The target was the major sperm protein from Clostridium botulinum.

Target sequence: MFNYCCQYCAQYCKNFFGTVGGGTYIEIINKTHLPIYFIVQYTLDVRTFTKKTSVFGYGKSGKIQFSQGSKNVCFNVLDNSTTPPKLITNVTLPVTKRSCYNLMPTSGRPQLVEFSC

Starting minibinder: GEEVEEFELPGSRNTPAERAAQLLMAMSKDKRRRRIIREAYEEFERLGLPDEEFPAFLERYLRAHQ

The two are predicted to dock like this:
């Protein structure tokens, strides 16, 4: 059985507008000792795109670039320490923009903390 | 650096079923499972079923193609 969390993001995230200037991206710096990766999904024109990073560990980062005109941007962060991987969090961007995060350890589930790129 | 893997399906229509299929392929470590998900999506689209039926359709398809 599987979860369709990004399905809901696509329905509710029909906002638009990227930032002016360079490309748009999502970057995550892993501050946990979990092996993680993340998957970004977005729409450009009428086409759906799905991109996935390789797995990265503590102190490393992953970055996924996408076009400024993209809409319905969401991402899923996965804990790859198990098979199947476990979902850490799902995020829907309210607007298309450059977004940078630290994935921080907690006593429970790791938490994303956004910072200014 | 880092490698970014991309997942595509034929005749992209930006539907919930398409996004779900792509996400599931991206979450799968197994090449065979990715192929089966792609095949299931292609058959689902060929049959013209409503998007809300995709989860049940995929579950049946996976069970039949283990």
């Amino acid at each position: 059985m599987f979860n369709y969390c990004c399905q809901y993001c696509a329905q509710y995230c029909k906002n638009f507008f990227g930032t002016v200037g360079g490309g748009t991206y999502i970057e995550i710096i892993n501050k946990t000792h979990l092996p993680i990766y993340f998957i970004v999904q977005y729409t450009l024109d009428v086409r759906t795109f799905t991109k996935k990073t390789s797995v990265f560990g503590y102190g490393k980062s992953g970055k996924i670039q996408f076009s400024q005109g993209s809409k319905n941007v969401c991402f899923n962060v996965l804990d790859n320490s198990t098979t199947p991987p476990k979902l850490i969090t799902n995020v829907t961007l309210p607007v298309t923009k450059r977004s940078c995060y630290n994935l921080m350890p907690t006593s429970g589930r790791p938490q994303l903390v956004e910072f200014s790129c | 650096g880092e490698e970014v893997e991309e997942f595509e399906l034929p005749g992209s229509r930006n539907t919930p079923a398409e996004r779900a299929a792509q996400l599931l392929m991206a979450m799968s470590k197994d090449k065979r499972r990715r192929r089966i998900i792609r095949e299931a999506y292609e058959e689902f689209e060929r049959l013209g079923l409503p998007d809300e039926e995709f989860p049940a359709f995929l579950e049946r398809y996976l069970r039949a193609h283990q």

Every structure and binding outcome here came from prediction, and none was measured.

## Step 1: E2->A and A20->Q

In the starting binder, loop residue E2 brushed target S61 and G62, while A20, in the first helix, rested on target Y4. With E2->A and A20->Q, predicted affinity increased, and this variant became the parent, the design on which further replacements were made.

A2 settled against target F56 and formed a backbone hydrogen bond with target S61, and binder E3 gained a hydrogen bond to target S54. Q20 had no steady partner. A smaller residue at position 2 may have let the loop lie closer, though neither replacement was tested alone.

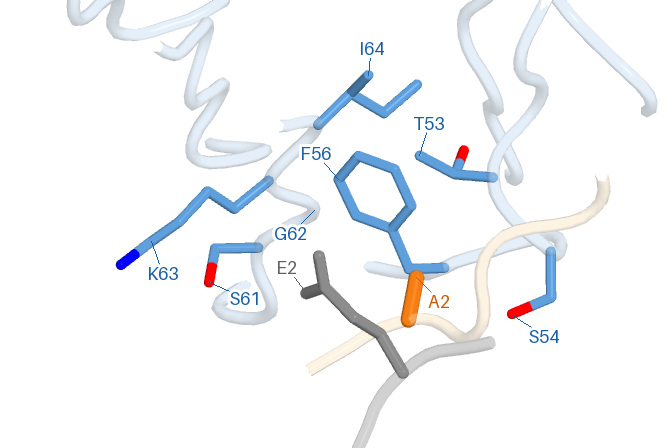
E2->A, with the old side chain in gray, the new one in orange, and target residues including S54, F56 and S61 in blue. Throughout, dashed lines are the polar contacts of just the one model drawn; the text counts only contacts that most of the models share.

## Step 2: F7->L, R19->Q, A26->S and S28->A

The binder's strand residue F7 lay on target T50 and K52. In its first helix, R19 hydrogen-bonded to target Q41, T43 and N72, and A26 sat against target I39 and K52. Loop residue S28 grazed that same lysine.

Modelled binding fell far below the parent's, and no reliable pose emerged. Losing arginine's reach and hydrogen bonds was one plausible cause among the four changes.

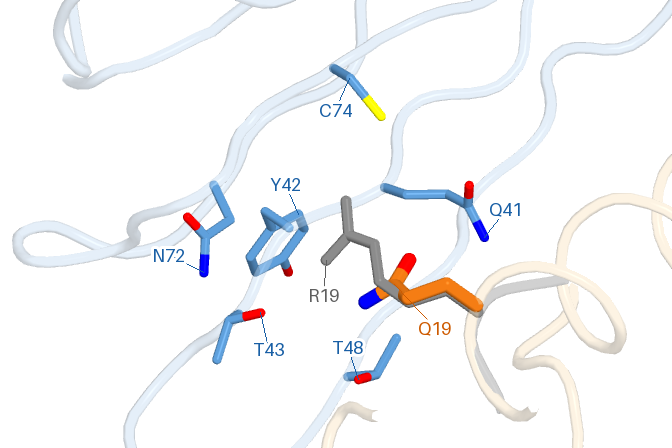
R19->Q laid onto the parent's pose, near target Q41, T43 and N72.

## Step 3: Q22->A and K29->I

Binder Q22, in the first helix, hydrogen-bonded to target T50 and the backbone of T48, while loop residue K29 leaned on target P85. This form was predicted to grip the target less tightly than the parent.

A22 still touched target T50 but made neither hydrogen bond, and I29 found no lasting contact. Binder S12 also lost its bond to target T48. The missing polar contacts probably contributed.

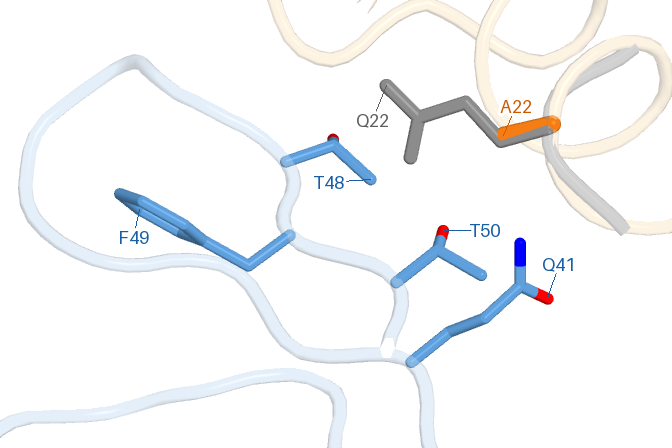
Q22->A beside target T48 and T50.

## Step 4: R19->S and Q22->Y

Together, binder R19 and Q22 tied the first helix to target Q41, T43, T48, T50 and N72. Replacing both sharply reduced computed affinity.

The complex could not be modelled with confidence. Serine was probably too short to stand in for arginine, and tyrosine may have been too bulky for glutamine's place.

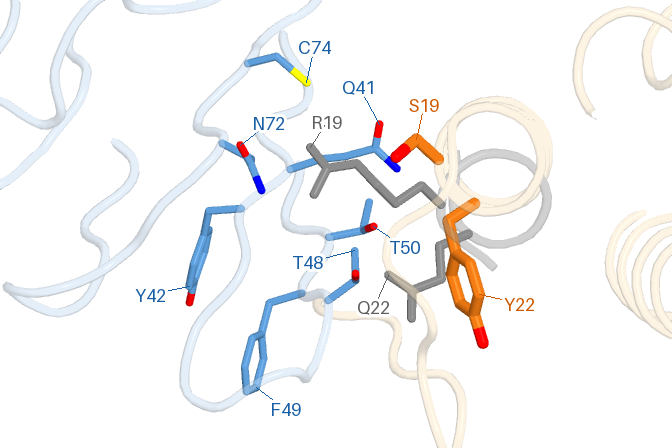
R19->S and Q22->Y with target Q41, T48, T50 and N72.

## Step 5: E18->S and R34->Q

Binder E18 rested on target T48, and R34, in the second helix, held its positive charge near that of target K52. Predicted binding was about the same after the replacements, so the parent stayed.

S18 only skimmed target T48, and Q34 had no steady contact. Binder Q22 gained a hydrogen bond while S12 lost one. Relief from charge repulsion may have been offset by lost packing.

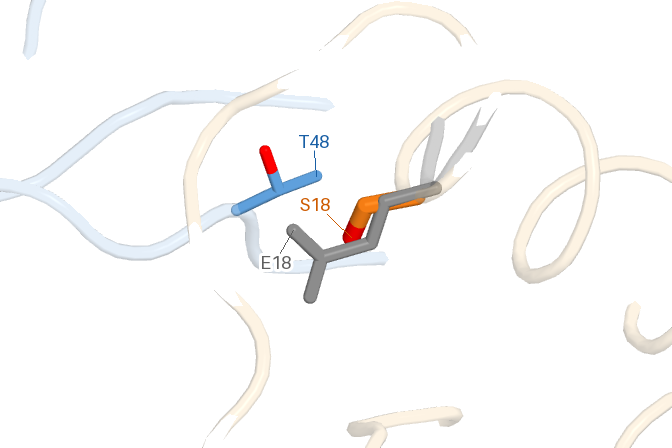
E18->S next to target T48.

## Step 6: A2->F, E18->N, A26->F and R34->W

Binder A2 nestled against target F56, and A26 against target I39 and K52. Binder E18 touched target T48, and R34 lay near target K52. Predicted affinity decreased steeply relative to the parent.

No dependable pose was available to explain this. Phenylalanine rings in two places that had fitted alanine could well have crowded the interface.

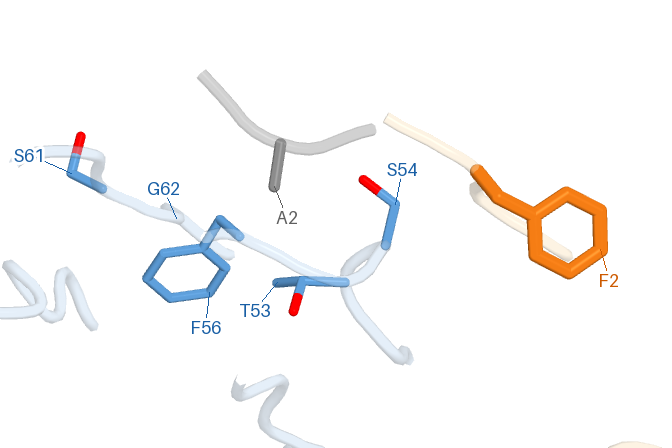
A2->F overlaid on the parent's pose, near target S54, F56 and S61.

## Step 7: S12->G, E18->V, L23->F and L24->A

Binder loop residue S12 touched target R47 and bonded to the backbone of T48. In the first helix, E18 met target T48, L23 lay on target I39 and Q41, and L24 had no regular partner. Modelled binding moved upward, and this variant became the parent.

F23 kept leucine's contacts and also reached target N76. V18 stayed on target T48, G12 made only glancing contact, and A24 remained unengaged. Binder R19 and M27 added packing against target N72 and I39, respectively. The broad aromatic ring may have covered the target's strands better, but its share of the gain was not isolated.

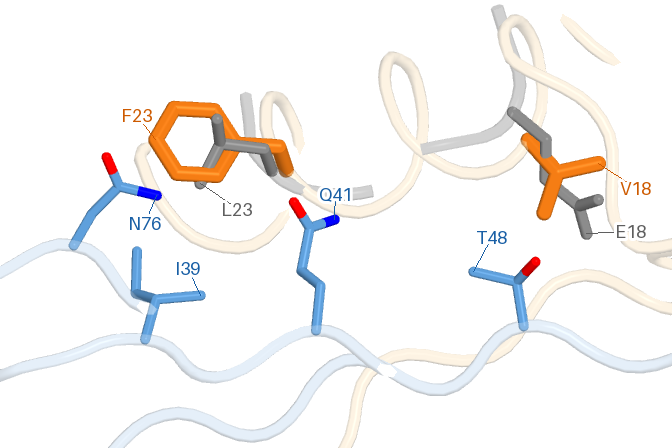
L23->F and E18->V with target I39, Q41, T48 and N76.

## Step 8: A2->W and R13->Y

Binder A2 sat against target F56 and bonded to S61, while loop residue R13 grazed target V46 and T48. The doubly aromatic form was predicted to hold the target less tightly.

Y13 packed against target V46. W2 touched target S61 but lost the backbone bond and the F56 contact, and binder E3 lost a bond to target S54. Tryptophan's bulk probably displaced this end of the binder.

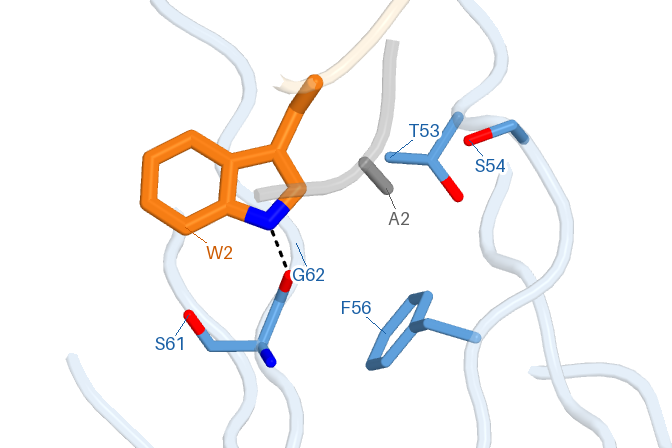
A2->W near target S54, F56 and S61.

## Step 9: E6->K, T15->L, V18->Y and K29->Y

On the binder's strand, E6 lay against target K51. Binder T15 brushed target T48, V18 rested on it, and K29 hydrogen-bonded to target T83. Incorporating all four replacements greatly reduced predicted affinity.

The binder could no longer be placed reliably. A lysine beside target K51 may have introduced repulsion, although the other changes could also have mattered.

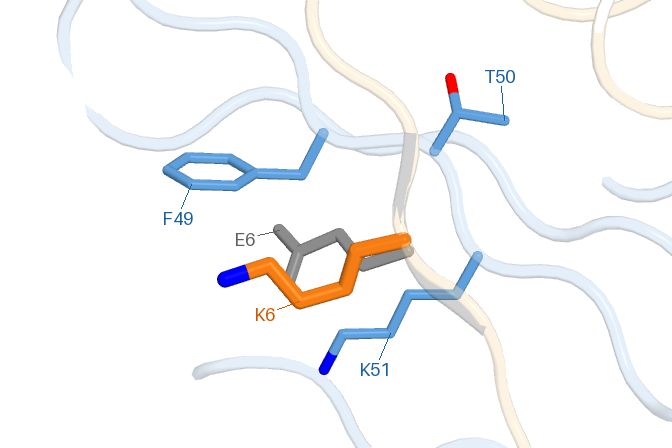
E6->K beside target F49, T50 and K51.

## Step 10: Q22->E and S28->T

Binder Q22 bridged target T48 and T50, and S28 lightly touched target K52. Computed binding after the two replacements was weaker than the parent's.

T28 remained marginal. E22 kept the bond to target T50 but lost the one to the T48 backbone. Glutamine can donate a hydrogen bond to a backbone carbonyl and charged glutamate cannot, which offered a likely explanation.

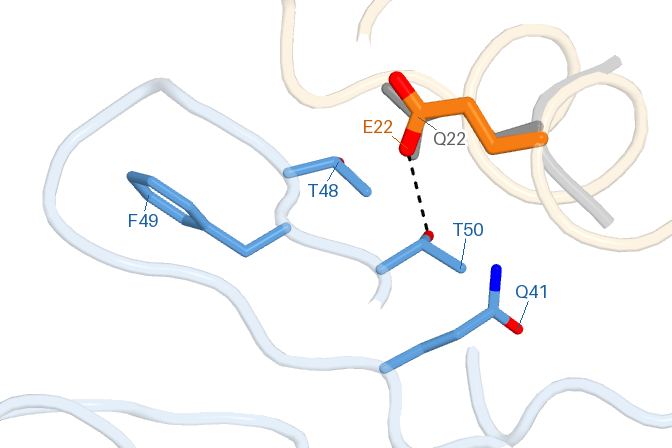
Q22->E with target T48 and T50.

## Step 11: V4->T and G12->A

The binder's strand residue V4 was tucked against target K51 and I64, while G12 skimmed target V46, R47 and T48. This variant's predicted affinity decreased relative to the parent.

T4 kept target K51 but lost I64, and A12 only grazed target V46. Threonine resembles valine in shape, so its hydroxyl may simply have been a poor match for the nonpolar isoleucine.

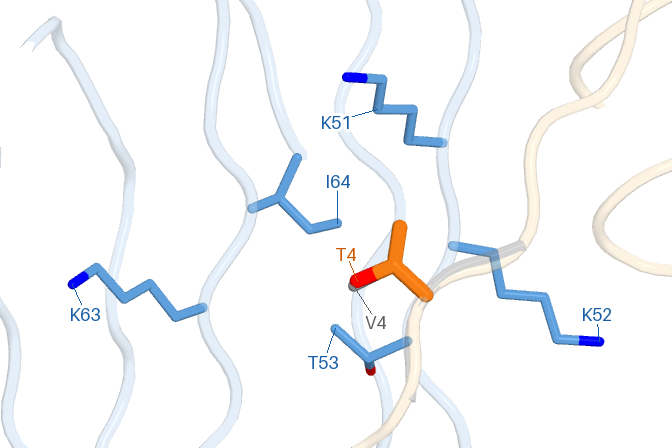
V4->T near target K51 and I64.

## Step 12: N14->L and T15->N

In the loop before the first helix, binder N14 hydrogen-bonded to target T43 and T48, and its backbone paired with that of target V46. Binder T15 hardly met the target. Modelled binding moved far downward.

No trustworthy pose remained. Leucine is close to asparagine in size, but its side chain cannot hydrogen-bond, so the loop may have lost its anchor.

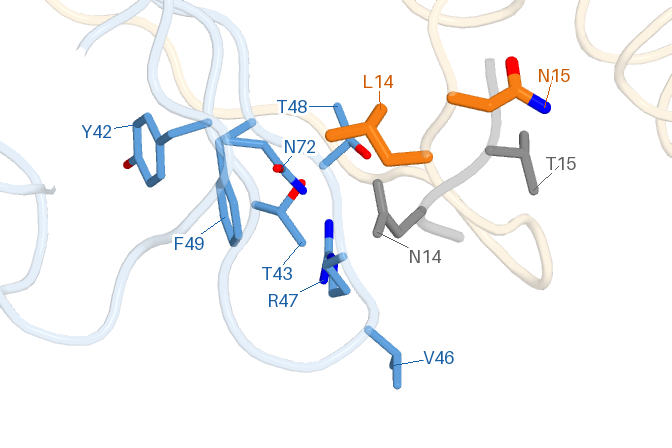
N14->L and T15->N laid onto the parent's pose, with target T43, V46 and T48.

## Step 13: V4->Q, N14->L, V18->T and Q22->N

Binder V4 contacted target K51 and I64, while binder N14, V18 and Q22 converged on target T48. This form was predicted to grip far less tightly than the parent.

Its placement was uncertain. Removing one amide and shortening another probably disrupted the bonds around target T48, and two nonpolar contact residues turned polar as well.

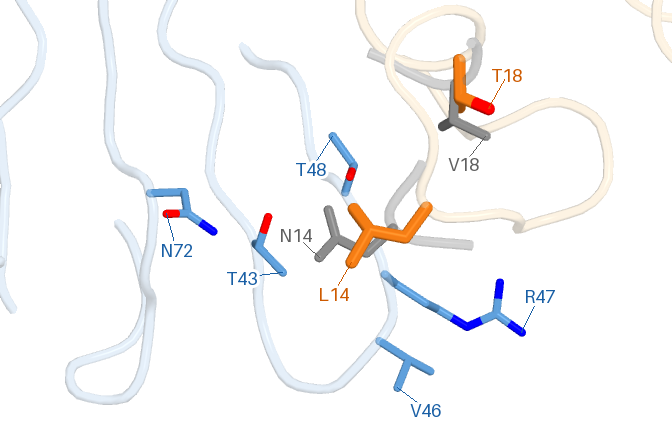
N14->L and V18->T near target T43, V46 and T48.

## Step 14: A2->K and E5->W

Binder A2 engaged target F56 and S61, and strand residue E5 paired backbones with target K52. Introducing lysine and tryptophan reduced computed affinity.

W5 kept the backbone bond and spread across target K52, T53 and S54. K2, however, lost both of alanine's contacts, and binder E3 lost a bond to target S54. The added packing apparently did not make up for the loosened loop.

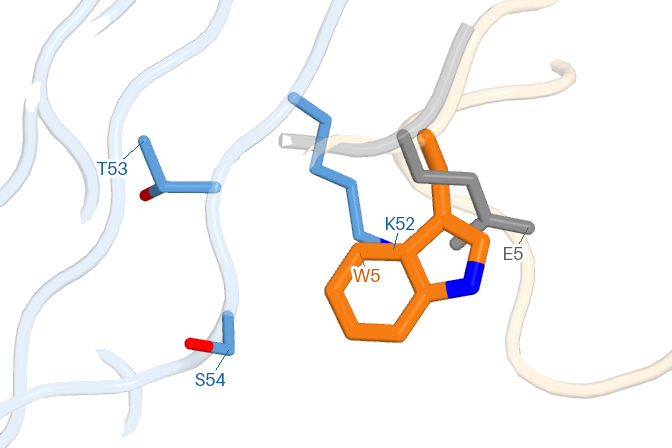
E5->W alongside target K52, T53 and S54.

## Step 15: Q22->I and A26->Q

One helical turn apart, binder Q22 bonded to target T48 and T50, and A26 fitted against target I39 with its backbone bonded to target K52. Predicted binding after these replacements was much weaker.

There was no credible pose to inspect. Isoleucine lacks glutamine's hydrogen-bonding groups, and position 26 may have had no room for a longer side chain.

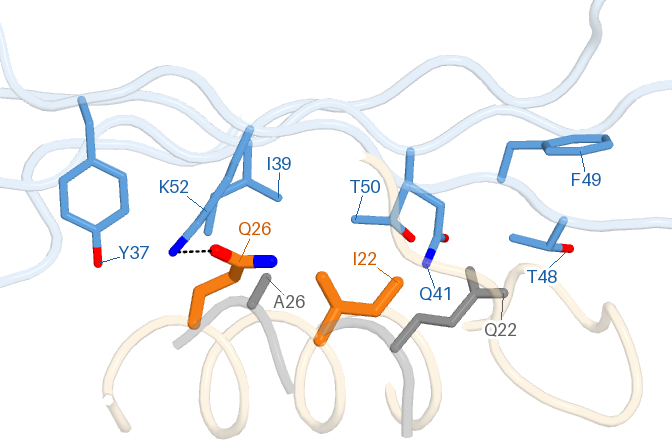
A26->Q and Q22->I with target I39, T48, T50 and K52.

## Step 16: E6->R and N14->R

Binder E6 lay on target K51, and N14 linked its loop to target T43, V46 and T48. With two arginines in their place, predicted affinity decreased.

R6 still touched target K51, but R14 held no steady contact. Both the lost loop bonds and the meeting of two positive side chains could have contributed.

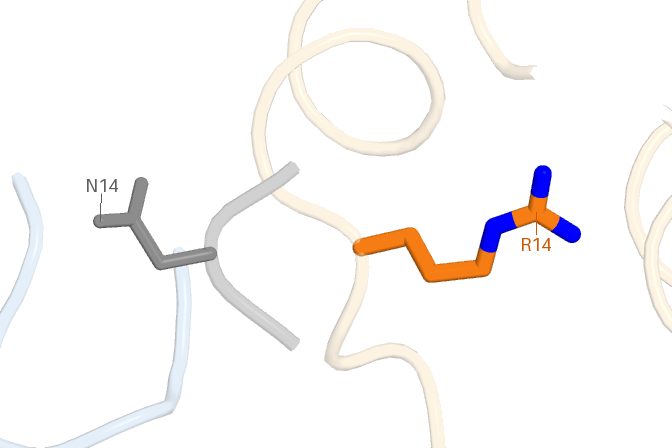
N14->R with the parent laid onto the new pose, and no target residue close enough to draw.

## Step 17: E8->V and M27->R

Binder loop residue E8 formed a salt bridge with target R47, and M27, at the end of the first helix, rested on target I39 and L78. Modelled binding moved upward, making this variant the parent.

V8 gave up the salt bridge and only brushed the target. R27 kept contact with target L78 and bonded to the backbone of P85, while binder K29 gained a bond to target N80. Arginine's nonpolar stem and polar tip seemed to suit this border between strand and loop, though the two replacements were never separated.

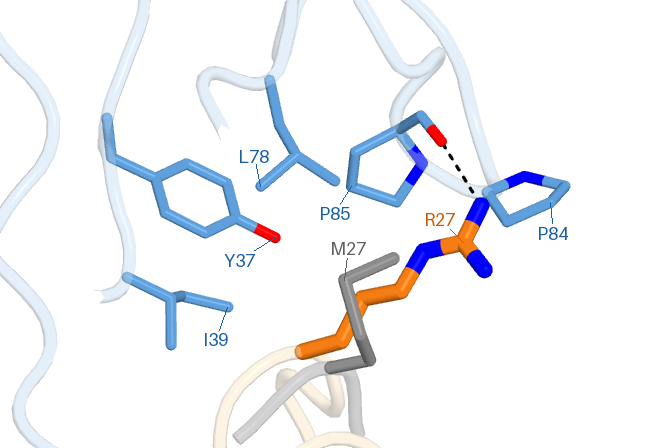
M27->R with target I39, L78 and P85.

## Step 18: V4->D and E5->W

Binder V4 sat against target K51 and I64, next to the backbone bond between E5 and target K52. This form was predicted to grip the target much less tightly than the parent.

W5 kept that bond and leaned on target K52, but D4 made only faint contacts. Binder A2 lost target F56 and S61, and R27 lost target L78. A charge beside the nonpolar target I64 probably unsettled the strand.

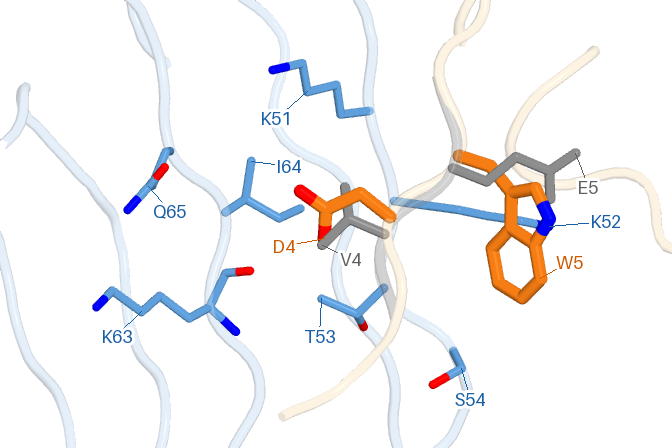
V4->D and E5->W near target K51, K52 and I64.

## The design and its lessons

The best design carried the replacements from steps 1, 7 and 17: E2->A, E8->V, S12->G, E18->V, A20->Q, L23->F, L24->A and M27->R. Its predicted binding was far stronger than the starting binder's, and its interface was modelled with confidence.

Final sequence: GAEVEEFVLPGGRNTPAVRQAQFAMARSKDKRRRRIIREAYEEFERLGLPDEEFPAFLERYLRAHQ

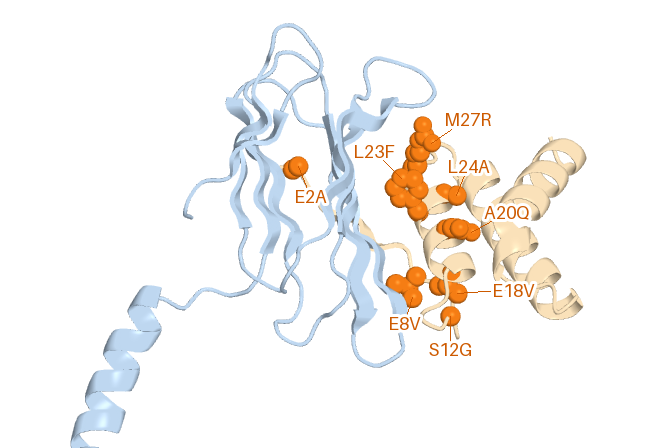
The whole final complex, with the target in pale blue, the binder in pale orange, and side chains that differ from the start as orange spheres.

Because replacements always came in groups, the preferences at single positions are inferences. The predictions favored a binder edge whose backbone paired with target T50, K52, S54 and S61. Along it, they preferred a small alanine at position 2, a nonpolar valine at 4 against target I64, and glutamate over a positive residue at 6, beside target K51.

At the center, they favored binder N14, R19 and Q22, whose side chains hydrogen-bonded to target T43, T48 and T50 and the nearby backbone. Every variant that altered one of these three fared worse. Next to them, the preferred combination was an aromatic ring at 23 and an alanine at 26 over target I39, with arginine at 27 reaching target L78 and P85. The salt bridge to target R47 appeared dispensable.

The predictions argued against bulk at binder positions 2 and 26, polar or charged residues at 4, positive charge at 6, and even look-alike replacements at 14, 19 and 22 that give up reach or hydrogen bonds.